# Designing a minibinder against a DsrE family protein

The target is a DsrE family protein.

Target sequence: MPTPTFFRGKVLKAVIEVDSAAPARWNYAVAVLSNIEKAFGKNPRRYRLELVAFGPGIRMLSIWSDAHNRMALTQLAAHGLKIRACHNAMLANHLTRKDIFAFARVVPAGVLEIARKEMQGYVALKP

Starting binder sequence: DEEDEEDYFQRAVLEALLAIIEALENSSKETKLRVFRALIEAVKDREKARDIVLQVFVAYFSDILSEEEIKALRKQ

This is the structural model for those sequences.
């Protein structure tokens, strides 16, 4: 599938915001990430992708989530997706580091991580 | 915005694990568990790698494992 004209010759930097506890919203976020990868030929030199889960969305990063979600995040992480877990959201939801995927990195505050990425030239997308 | 050493190592482990899981797709449950135990032994001194191996194996093979087997695997 060809890269849309505007993005040819560019490196897309995007941070994906997840703030919902609903698995349907997680599935959509995964689909958006997969479609971005496909649009850039799955060439990791052409994009930088990060997912930040905060608020109720922290439950997406739980090792206790549904099997489809667990497999999808594993595959995306293997493709280079950077996954960040909001520590404040973990506290609010009574989740510890042991409850969160080992391949997810804990950040102090999800919204500040999103802001940091935008200041670094990432576009924030909320699927 | 560079991928740091931790992110790189983590991605390399995940890529290798997915390749192994694909190779195991049609293998017996016994073979899957035998490979899993060998992987855990190989990375036993690296807590993050061990946790990744456990989490990924459960993510891909939970449909053939009992709740008791999953609990036993998570206690290792």
């Amino acid at each position: 599938m060809p890269t849309p004209t505007f993005f040819r010759g560019k490196v897309l930097k995007a941070v994906i915001e997840v703030d919902s506890a609903a698995p349907a919203r997680w599935n959509y976020a995964v689909a958006v990430l997969s479609n971005i990868e496909k649009a850039f030929g799955k060439n990791p030199r052409r994009y930088r992708l990060e997912l930040v889960a905060f608020g109720p969305g922290i439950r997406m990063l739980s090792i206790w989530s549904d099997a489809h979600n667990r497999m999808a995040l594993t595959q995306l992480a293997a493709h280079g997706l950077k996954i960040r877990a909001c520590h404040n959201a973990m506290l609010a939801n009574h989740l510890t580091r042991k409850d969160i995927f080992a391949f997810a990195r804990v950040v102090p505050a999800g919204v500040l991580e999103i802001a940091r990425k935008e200041m670094q030239g990432y576009v924030a997308l909320k699927p | 915005d560079e991928e740091d050493e931790e992110d790189y190592f983590q991605r390399a482990v995940l890529e290798a694990l997915l390749a192994i899981i694909e190779a195991l797709e049609n293998s017996s449950k016994e073979t899957k568990l035998r490979v899993f135990r060998a992987l855990i032994e190989a990375v036993k001194d690296r807590e993050k790698a061990r946790d990744i191996v456990l989490q990924v194996f459960v993510a891909y093979f939970s449909d053939i494992l009992s709740e008791e087997e999953i609990k036993a695997l998570r206690k290792q």

All structures and outcomes here come from computation, not from measurements of binding.

## Helices in and around the interface

Problem: What does Glu68Lys, a charge reversal in the binder's helix 4, do to the starting design?

Solution: The variant is predicted to bind better and becomes the baseline, the design on which further mutations are made. Neither the glutamate nor the lysine keeps a lasting contact with the target, so the contacts do not explain the gain.

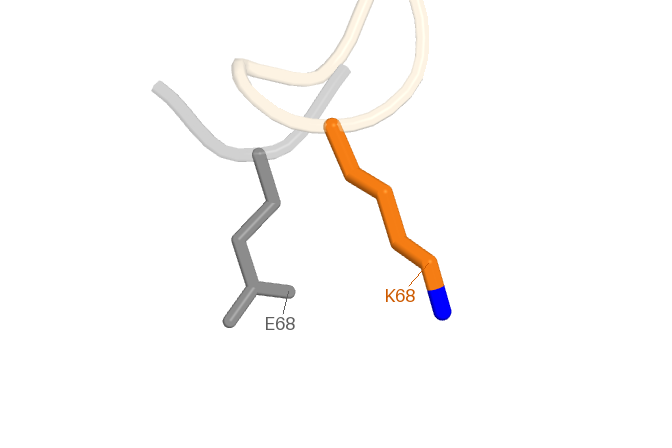
Glu68Lys, with the old binder laid onto the new pose, the old side chain gray and the new one orange; target residues, blue in close-ups, are too distant to appear here. Throughout, dashed lines are the polar contacts of just the one model drawn; the discussion ignores those that don't recur across predictions.

Problem: How does Val58Arg, in helix 3, compare with this baseline?

Solution: Predicted binding is about the same, and the baseline stays. Valine only grazes target Arg70, whereas arginine lies against target Trp64 and hydrogen-bonds to the backbone of target Ile63. It also brings a positive charge near Arg70, and binder Ile52 and Val56 lose contacts, so gains and costs may cancel.

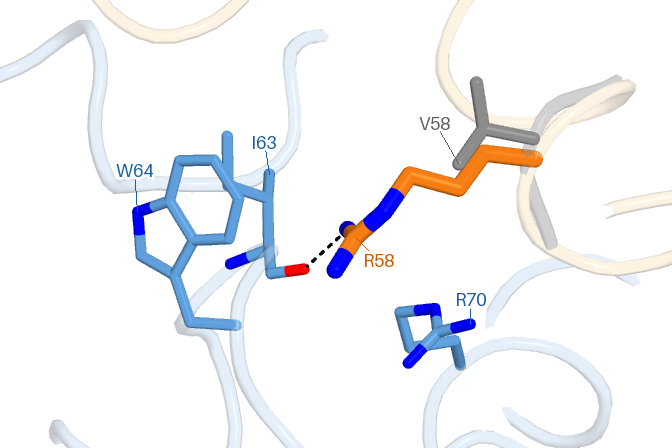
Val58Arg beside target Ile63, Trp64 and Arg70.

Problem: What follows from Leu18Val, in helix 1?

Solution: This mutation is predicted to weaken binding and is dropped. Leucine spans Thr74, Gln75 and Ala78 on a target helix, while the shorter valine reaches only Ala78. Binder Glu15 also loses touch with that alanine. The position probably needs a nonpolar side chain long enough to cover the helix surface.

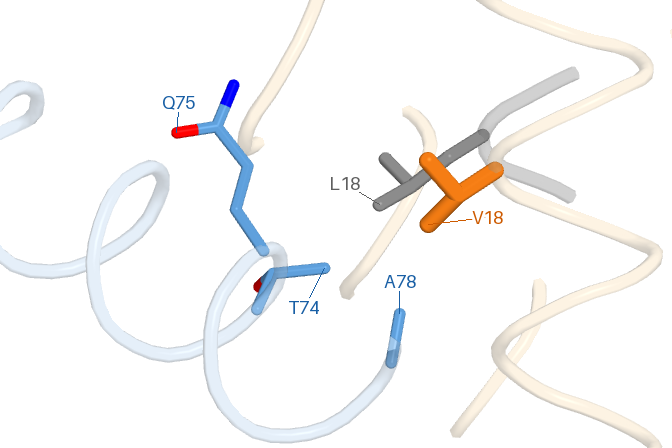
Leu18Val opposite target Thr74, Gln75 and Ala78.

## The target's basic strands and neighboring loops

Problem: Asp4Ser/Gln10Ile/Phe61Leu alters two loop positions and one in helix 1. How does it fare?

Solution: It performs much like the baseline in silico and is not kept. Ser4 gives up the salt bridge to target Arg105. Ile10 cannot make glutamine's hydrogen bond to the backbone of target Phe103, but rests against both Phe103 and Arg105, which may compensate. Binder position 61 has no persistent target contact with either side chain.

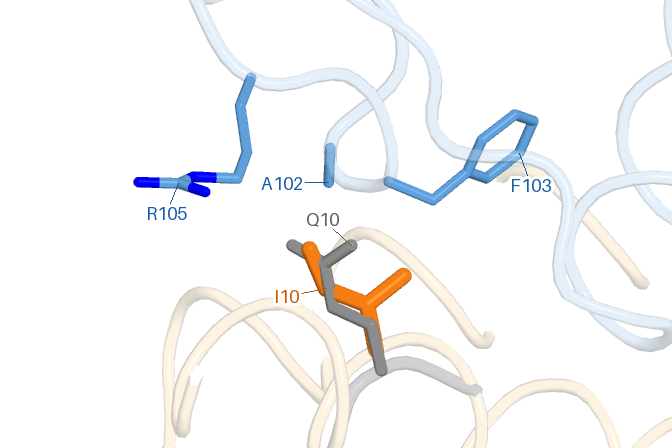
Gln10Ile with target Ala102, Phe103 and Arg105.

Problem: What is the effect of Glu3Arg, a charge reversal in the binder's N-terminal loop?

Solution: The variant is expected to be a weaker binder, so Glu3 stays. The glutamate lies along target Lys82 and forms a salt bridge with it, while arginine finds no stable partner. A negative charge seems to suit this basic part of the target.

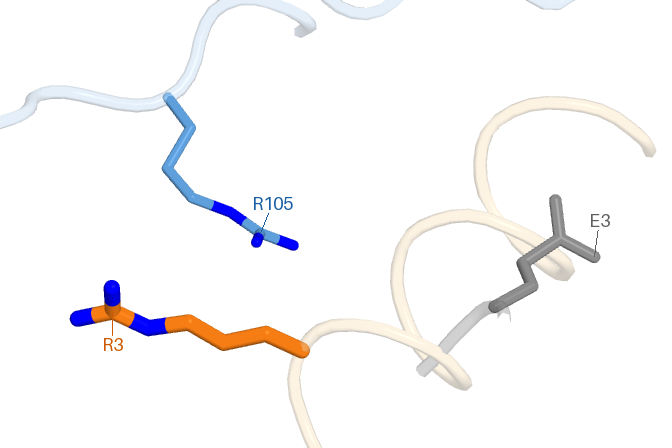
Glu3Arg near target Arg105, with the old binder laid onto the new pose.

Problem: Asp4Glu/Gln10Ile/Gln55Lys changes the N-terminal loop, helix 1 and helix 3. What happens?

Solution: It is predicted to bind far worse and is discarded. No reliable pose emerges, so its contacts are unknown. In the baseline, binder Gln55 nestles against target Ile63 and Phe101 and hydrogen-bonds to the backbone of target Ala102. Lysine may fit poorly there, and Gln10Ile has been tolerated in another combination, but this variant isolates none of its mutations.

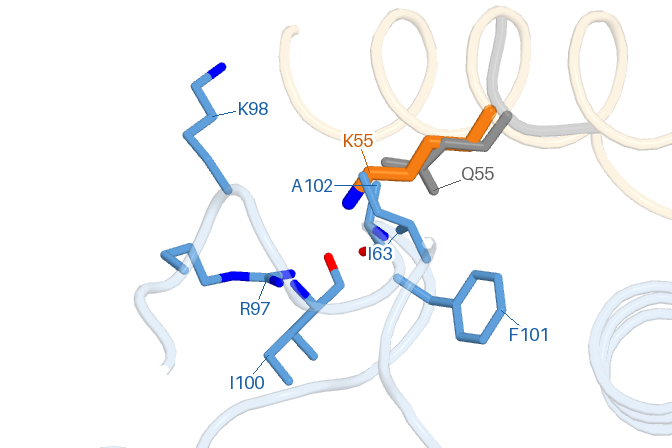
Gln55Lys, with the variant laid onto the earlier design's pose, among target Ile63, Arg97, Lys98, Ile100, Phe101 and Ala102.

Problem: Where does Lys48Leu/Val58His/Arg74Lys, in helices 3 and 4, leave the design?

Solution: It outperforms the baseline in silico, and all three mutations carry forward. Leu48 settles onto target Ala102, which lysine only skimmed. His58 lays its ring against target Trp64 and hydrogen-bonds through its own backbone to target Arg70, while Lys74 preserves arginine's contact with Trp64. Closer packing plausibly outweighs losses such as the salt bridge from binder Asp7 to target Arg84, though no single mutation can take the credit.

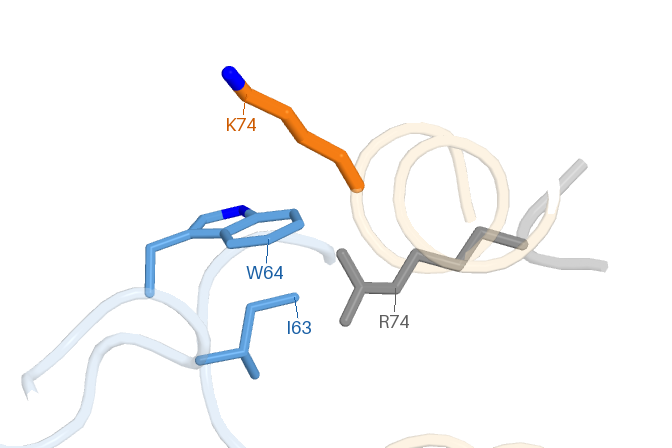
Arg74Lys beside target Ile63 and Trp64, with the old binder laid onto the new pose.

## The binder's N-terminal loop

Problem: Does Asp1Leu, which makes the first residue nonpolar, matter?

Solution: Predicted binding hardly changes, and Asp1 remains. The aspartate forms a salt bridge with target Lys13 in the baseline, and leucine holds on to nothing. A bridge at the tip of a chain, often mobile and exposed to water, may be worth little.

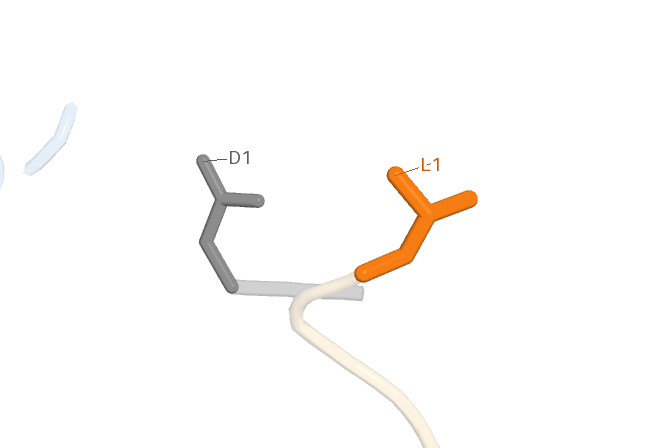
Asp1Leu, with the old binder laid onto the new pose and no target residue near enough to draw.

Problem: What about Asp1Glu/Glu3Lys/Asp4Glu, all in the same loop?

Solution: The variant underperforms in silico and is set aside. The salt bridges from these positions to target Lys13, Lys82 and Arg105 all disappear. Lys3 instead lies against Arg105 and hydrogen-bonds to it through the binder backbone, bringing like charges together. This agrees with Glu3Arg, although the longer acids at positions 1 and 4 could share the blame.

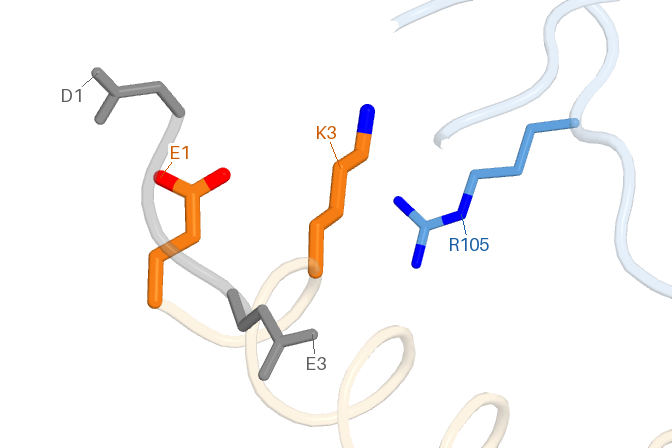
Glu3Lys and Asp1Glu with target Arg105, the old binder laid onto the new pose.

## The contact faces of helices 1 and 3

Problem: Gln55Asp puts a shorter, acidic side chain in helix 3. What is the result?

Solution: The mutation is predicted to strengthen binding and joins the baseline. Aspartate keeps the contact with target Phe101 and the hydrogen bond to the backbone of target Ala102, but no longer touches target Ile63. Binder His58 now hydrogen-bonds to the Ile63 backbone, and binder Val56 and Asp7 regain target Thr74 and Arg84, respectively.

The shorter side chain may let its neighbors seat better, despite lost contacts at binder Glu6 and Leu18. Its charge may also suit a target loop close to Arg97 and Lys98, consistent with the poor showing of the Gln55Lys combination.

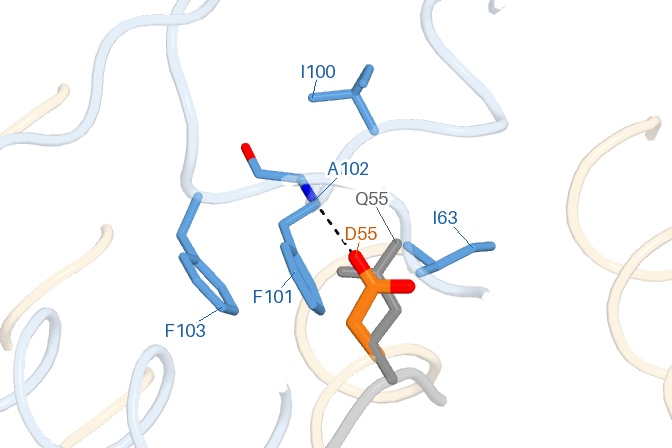
Gln55Asp with target Ile63, Ile100, Phe101, Ala102 and Phe103.

Problem: How does the design respond to Glu2Leu/Arg11His/Leu14Phe, in the N-terminal loop and helix 1?

Solution: It is expected to be a far weaker binder, and the baseline stands. Leu2 loses glutamate's salt bridge to target Lys117 and hydrogen bond to target Tyr122. His11 only brushes target Ala78, where arginine made firm contact. Phe14 meets target Ala77, Ala78 and Phe103 just as leucine did, though its bulk might disturb the fit. The contributions cannot be separated.

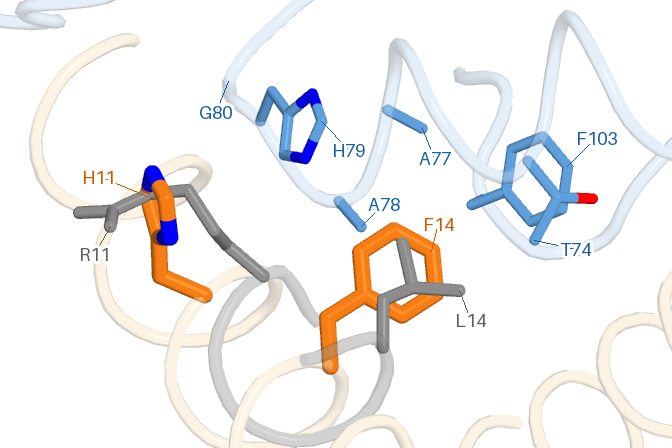
Leu14Phe and Arg11His facing target Thr74, Ala77, Ala78, His79, Gly80 and Phe103.

Problem: What comes of Asp1Thr/Glu3Asp/Leu18Met, in the same two segments?

Solution: The variant is about level with the baseline in silico and is not adopted. Asp3 retains the salt bridge to target Lys82 and adds one to target Arg48, supporting the idea that charge matters more than length here. Met18 sits more loosely on the target helix than leucine, and Thr1 has no regular partner. Small gains and losses may balance.

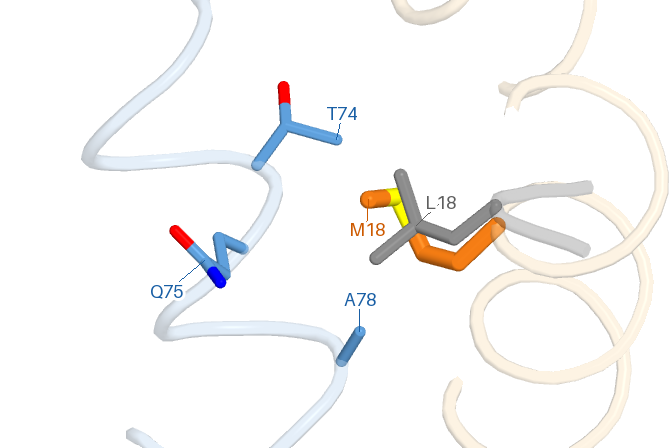
Leu18Met opposite target Thr74, Gln75 and Ala78.

Problem: Glu6Gln/Asp7Ser/Leu18Gln places neutral polar side chains along helix 1. How does it compare?

Solution: It is predicted to bind worse and goes no further. Binder Asp7 lay against target Lys82 and formed salt bridges with target Arg84 and Arg105, but serine offers just a hydrogen bond to Arg105. Gln18 scarcely reaches target Gln75 and Ala78, which leucine covered, and position 6 stays marginal. Lost charge pairing and looser packing are both plausible causes.

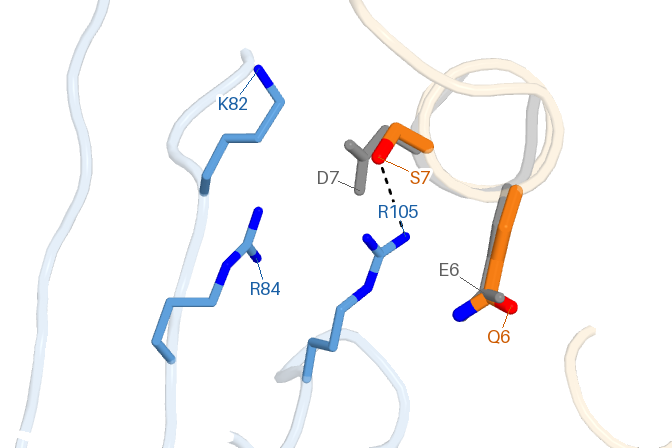
Asp7Ser and Glu6Gln near target Lys82, Arg84 and Arg105.

Problem: Glu6Gln/Gln10Trp/Tyr60Ile adds an aromatic ring to helix 1 and removes one from helix 3. What is the net effect?

Solution: The combination underperforms by a wide margin in silico and is rejected. Trp10 loses glutamine's hold on target Phe103. Ile60 touches only target Met71, whereas tyrosine also reached target Thr74 and hydrogen-bonded to target Gln75 and the Met71 backbone. Either loss could matter, and a new hydrogen bond from Gln6 to target Arg105 apparently does not make up for them.

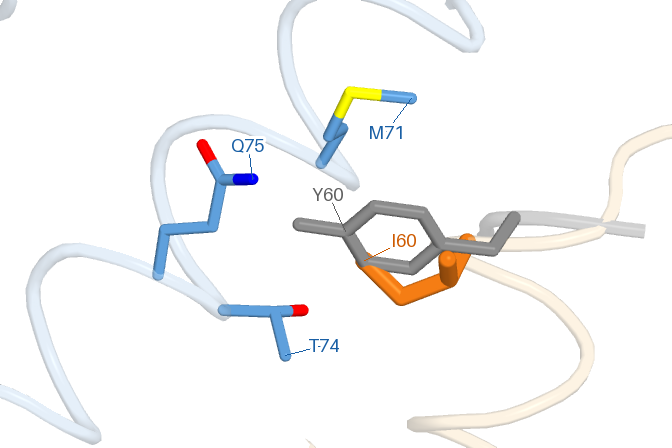
Tyr60Ile against target Met71, Thr74 and Gln75.

Problem: What does Ala59Gln do by itself in helix 3?

Solution: It is predicted to weaken binding greatly, so alanine stays. Ala59 fits against target Arg70 and Met71. Glutamine keeps Arg70 but trades Met71 for target Thr74, to which it hydrogen-bonds. Meanwhile binder Asp55, Val56 and His58 lose interactions with target Phe101, Thr74 and Ile63, respectively. The larger side chain probably crowds a close fit, costing its neighbors more than its hydrogen bond returns.

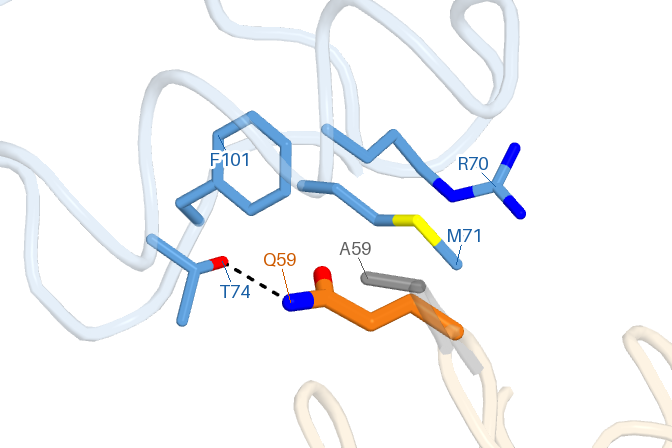
Ala59Gln among target Arg70, Met71, Thr74 and Phe101.

## Helices 3 and 4 around target Trp64 and Arg70

Problem: How does Asp55Leu/His58Glu/Lys74Tyr, spanning helices 3 and 4, turn out?

Solution: This variant is predicted to bind much worse and is not retained. The pose shifts, and Leu55 lies against target Arg70, Met71 and Thr74, away from aspartate's partners Phe101 and Ala102. Glu58 forms a salt bridge with Arg70 but loses histidine's contacts with target Ile63 and Trp64. Tyr74 lacks lysine's hold on target Ile63 and Lys98. Together the mutations seem to remove what keeps these helices in place.

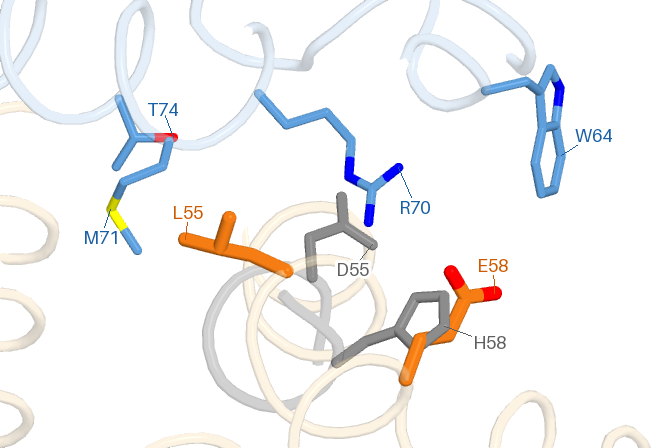
Asp55Leu and His58Glu with target Trp64, Arg70, Met71 and Thr74, the old binder laid onto the new pose.

Problem: Tyr60Phe removes a hydroxyl group from helix 3. What changes?

Solution: Expected binding is essentially unchanged, and tyrosine remains. Phenylalanine gives up the hydrogen bonds to target Gln75 and the backbone of target Met71, yet its ring still covers both residues and target Thr74. The ring therefore appears to matter more than the hydroxyl, which also fits the Tyr60Ile combination.

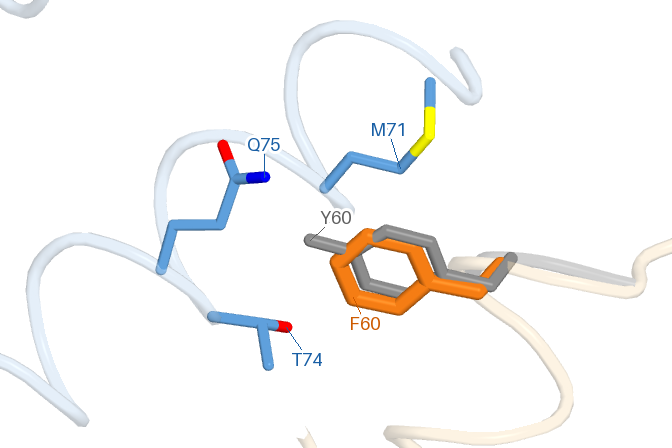
Tyr60Phe against target Met71, Thr74 and Gln75.

Problem: What results from Glu2Val/Ser62Glu/Lys75Tyr, at two loop positions and one in helix 4?

Solution: The variant roughly matches the baseline in silico and does not replace it. Glu62 gains a salt bridge to target Arg70. Where lysine merely grazed target Lys98, Tyr75 spreads over target Ile63, Trp64, Lys98 and Asp99 and adds hydrogen bonds. Val2, however, lets go of target Lys117 and Tyr122, which may offset those gains.

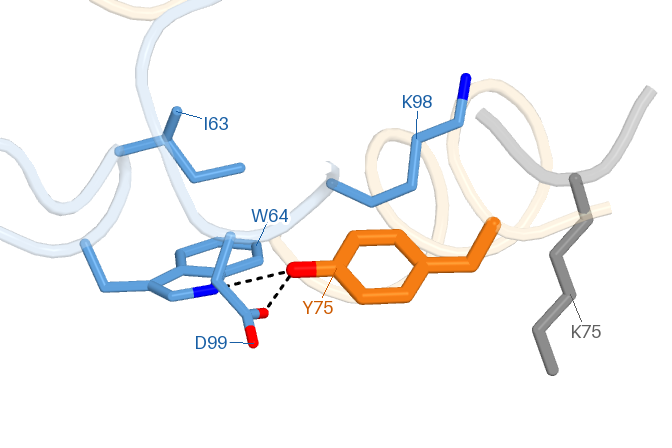
Lys75Tyr among target Ile63, Trp64, Lys98 and Asp99.

## The whole interface

The best design carries Lys48Leu/Gln55Asp/Val58His/Glu68Lys/Arg74Lys. It is predicted to bind far better than the starting design, and its interface is modelled with confidence.

Final binder sequence: DEEDEEDYFQRAVLEALLAIIEALENSSKETKLRVFRALIEAVKDRELARDIVLDVFHAYFSDILSEKEIKALKKQ

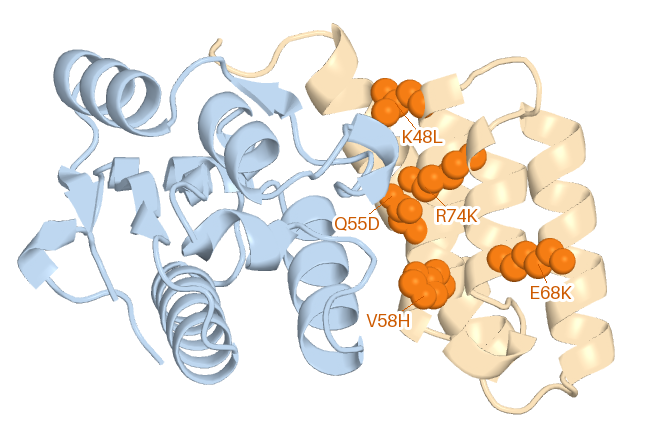
The final complex, with the target pale blue, the binder pale orange and the side chains that differ from the start as orange spheres.

The predictions favor acidic side chains facing target Lys82, Arg84 and Arg105. The evidence is clearest at binder position 3, where either acid appears acceptable, while support for Asp7 comes from a combined variant. Along the target helix from Arg70 to Ala78, they favor a long nonpolar residue at binder position 18, a small one at 59 and an aromatic ring at 60. Binder Gln10 and Leu14 cover target Phe103, though neither is tested alone.

Beside target Phe101 and Ala102, aspartate is the preferred residue among those tried at binder position 55. Binder Leu48, His58 and Lys74 are favored as a group, reaching target Ala102, Ile63 and Trp64. Binder Lys68 is favored too, for no reason visible in the contacts.

The predictions argue against a positive charge at binder position 3, shortening position 18 to valine and enlarging position 59 to glutamine. Less directly, they discourage lysine or leucine at 55 and bulky rings at 10 and 14. They also suggest judging any new hydrogen bond or salt bridge by what it costs the packing around it.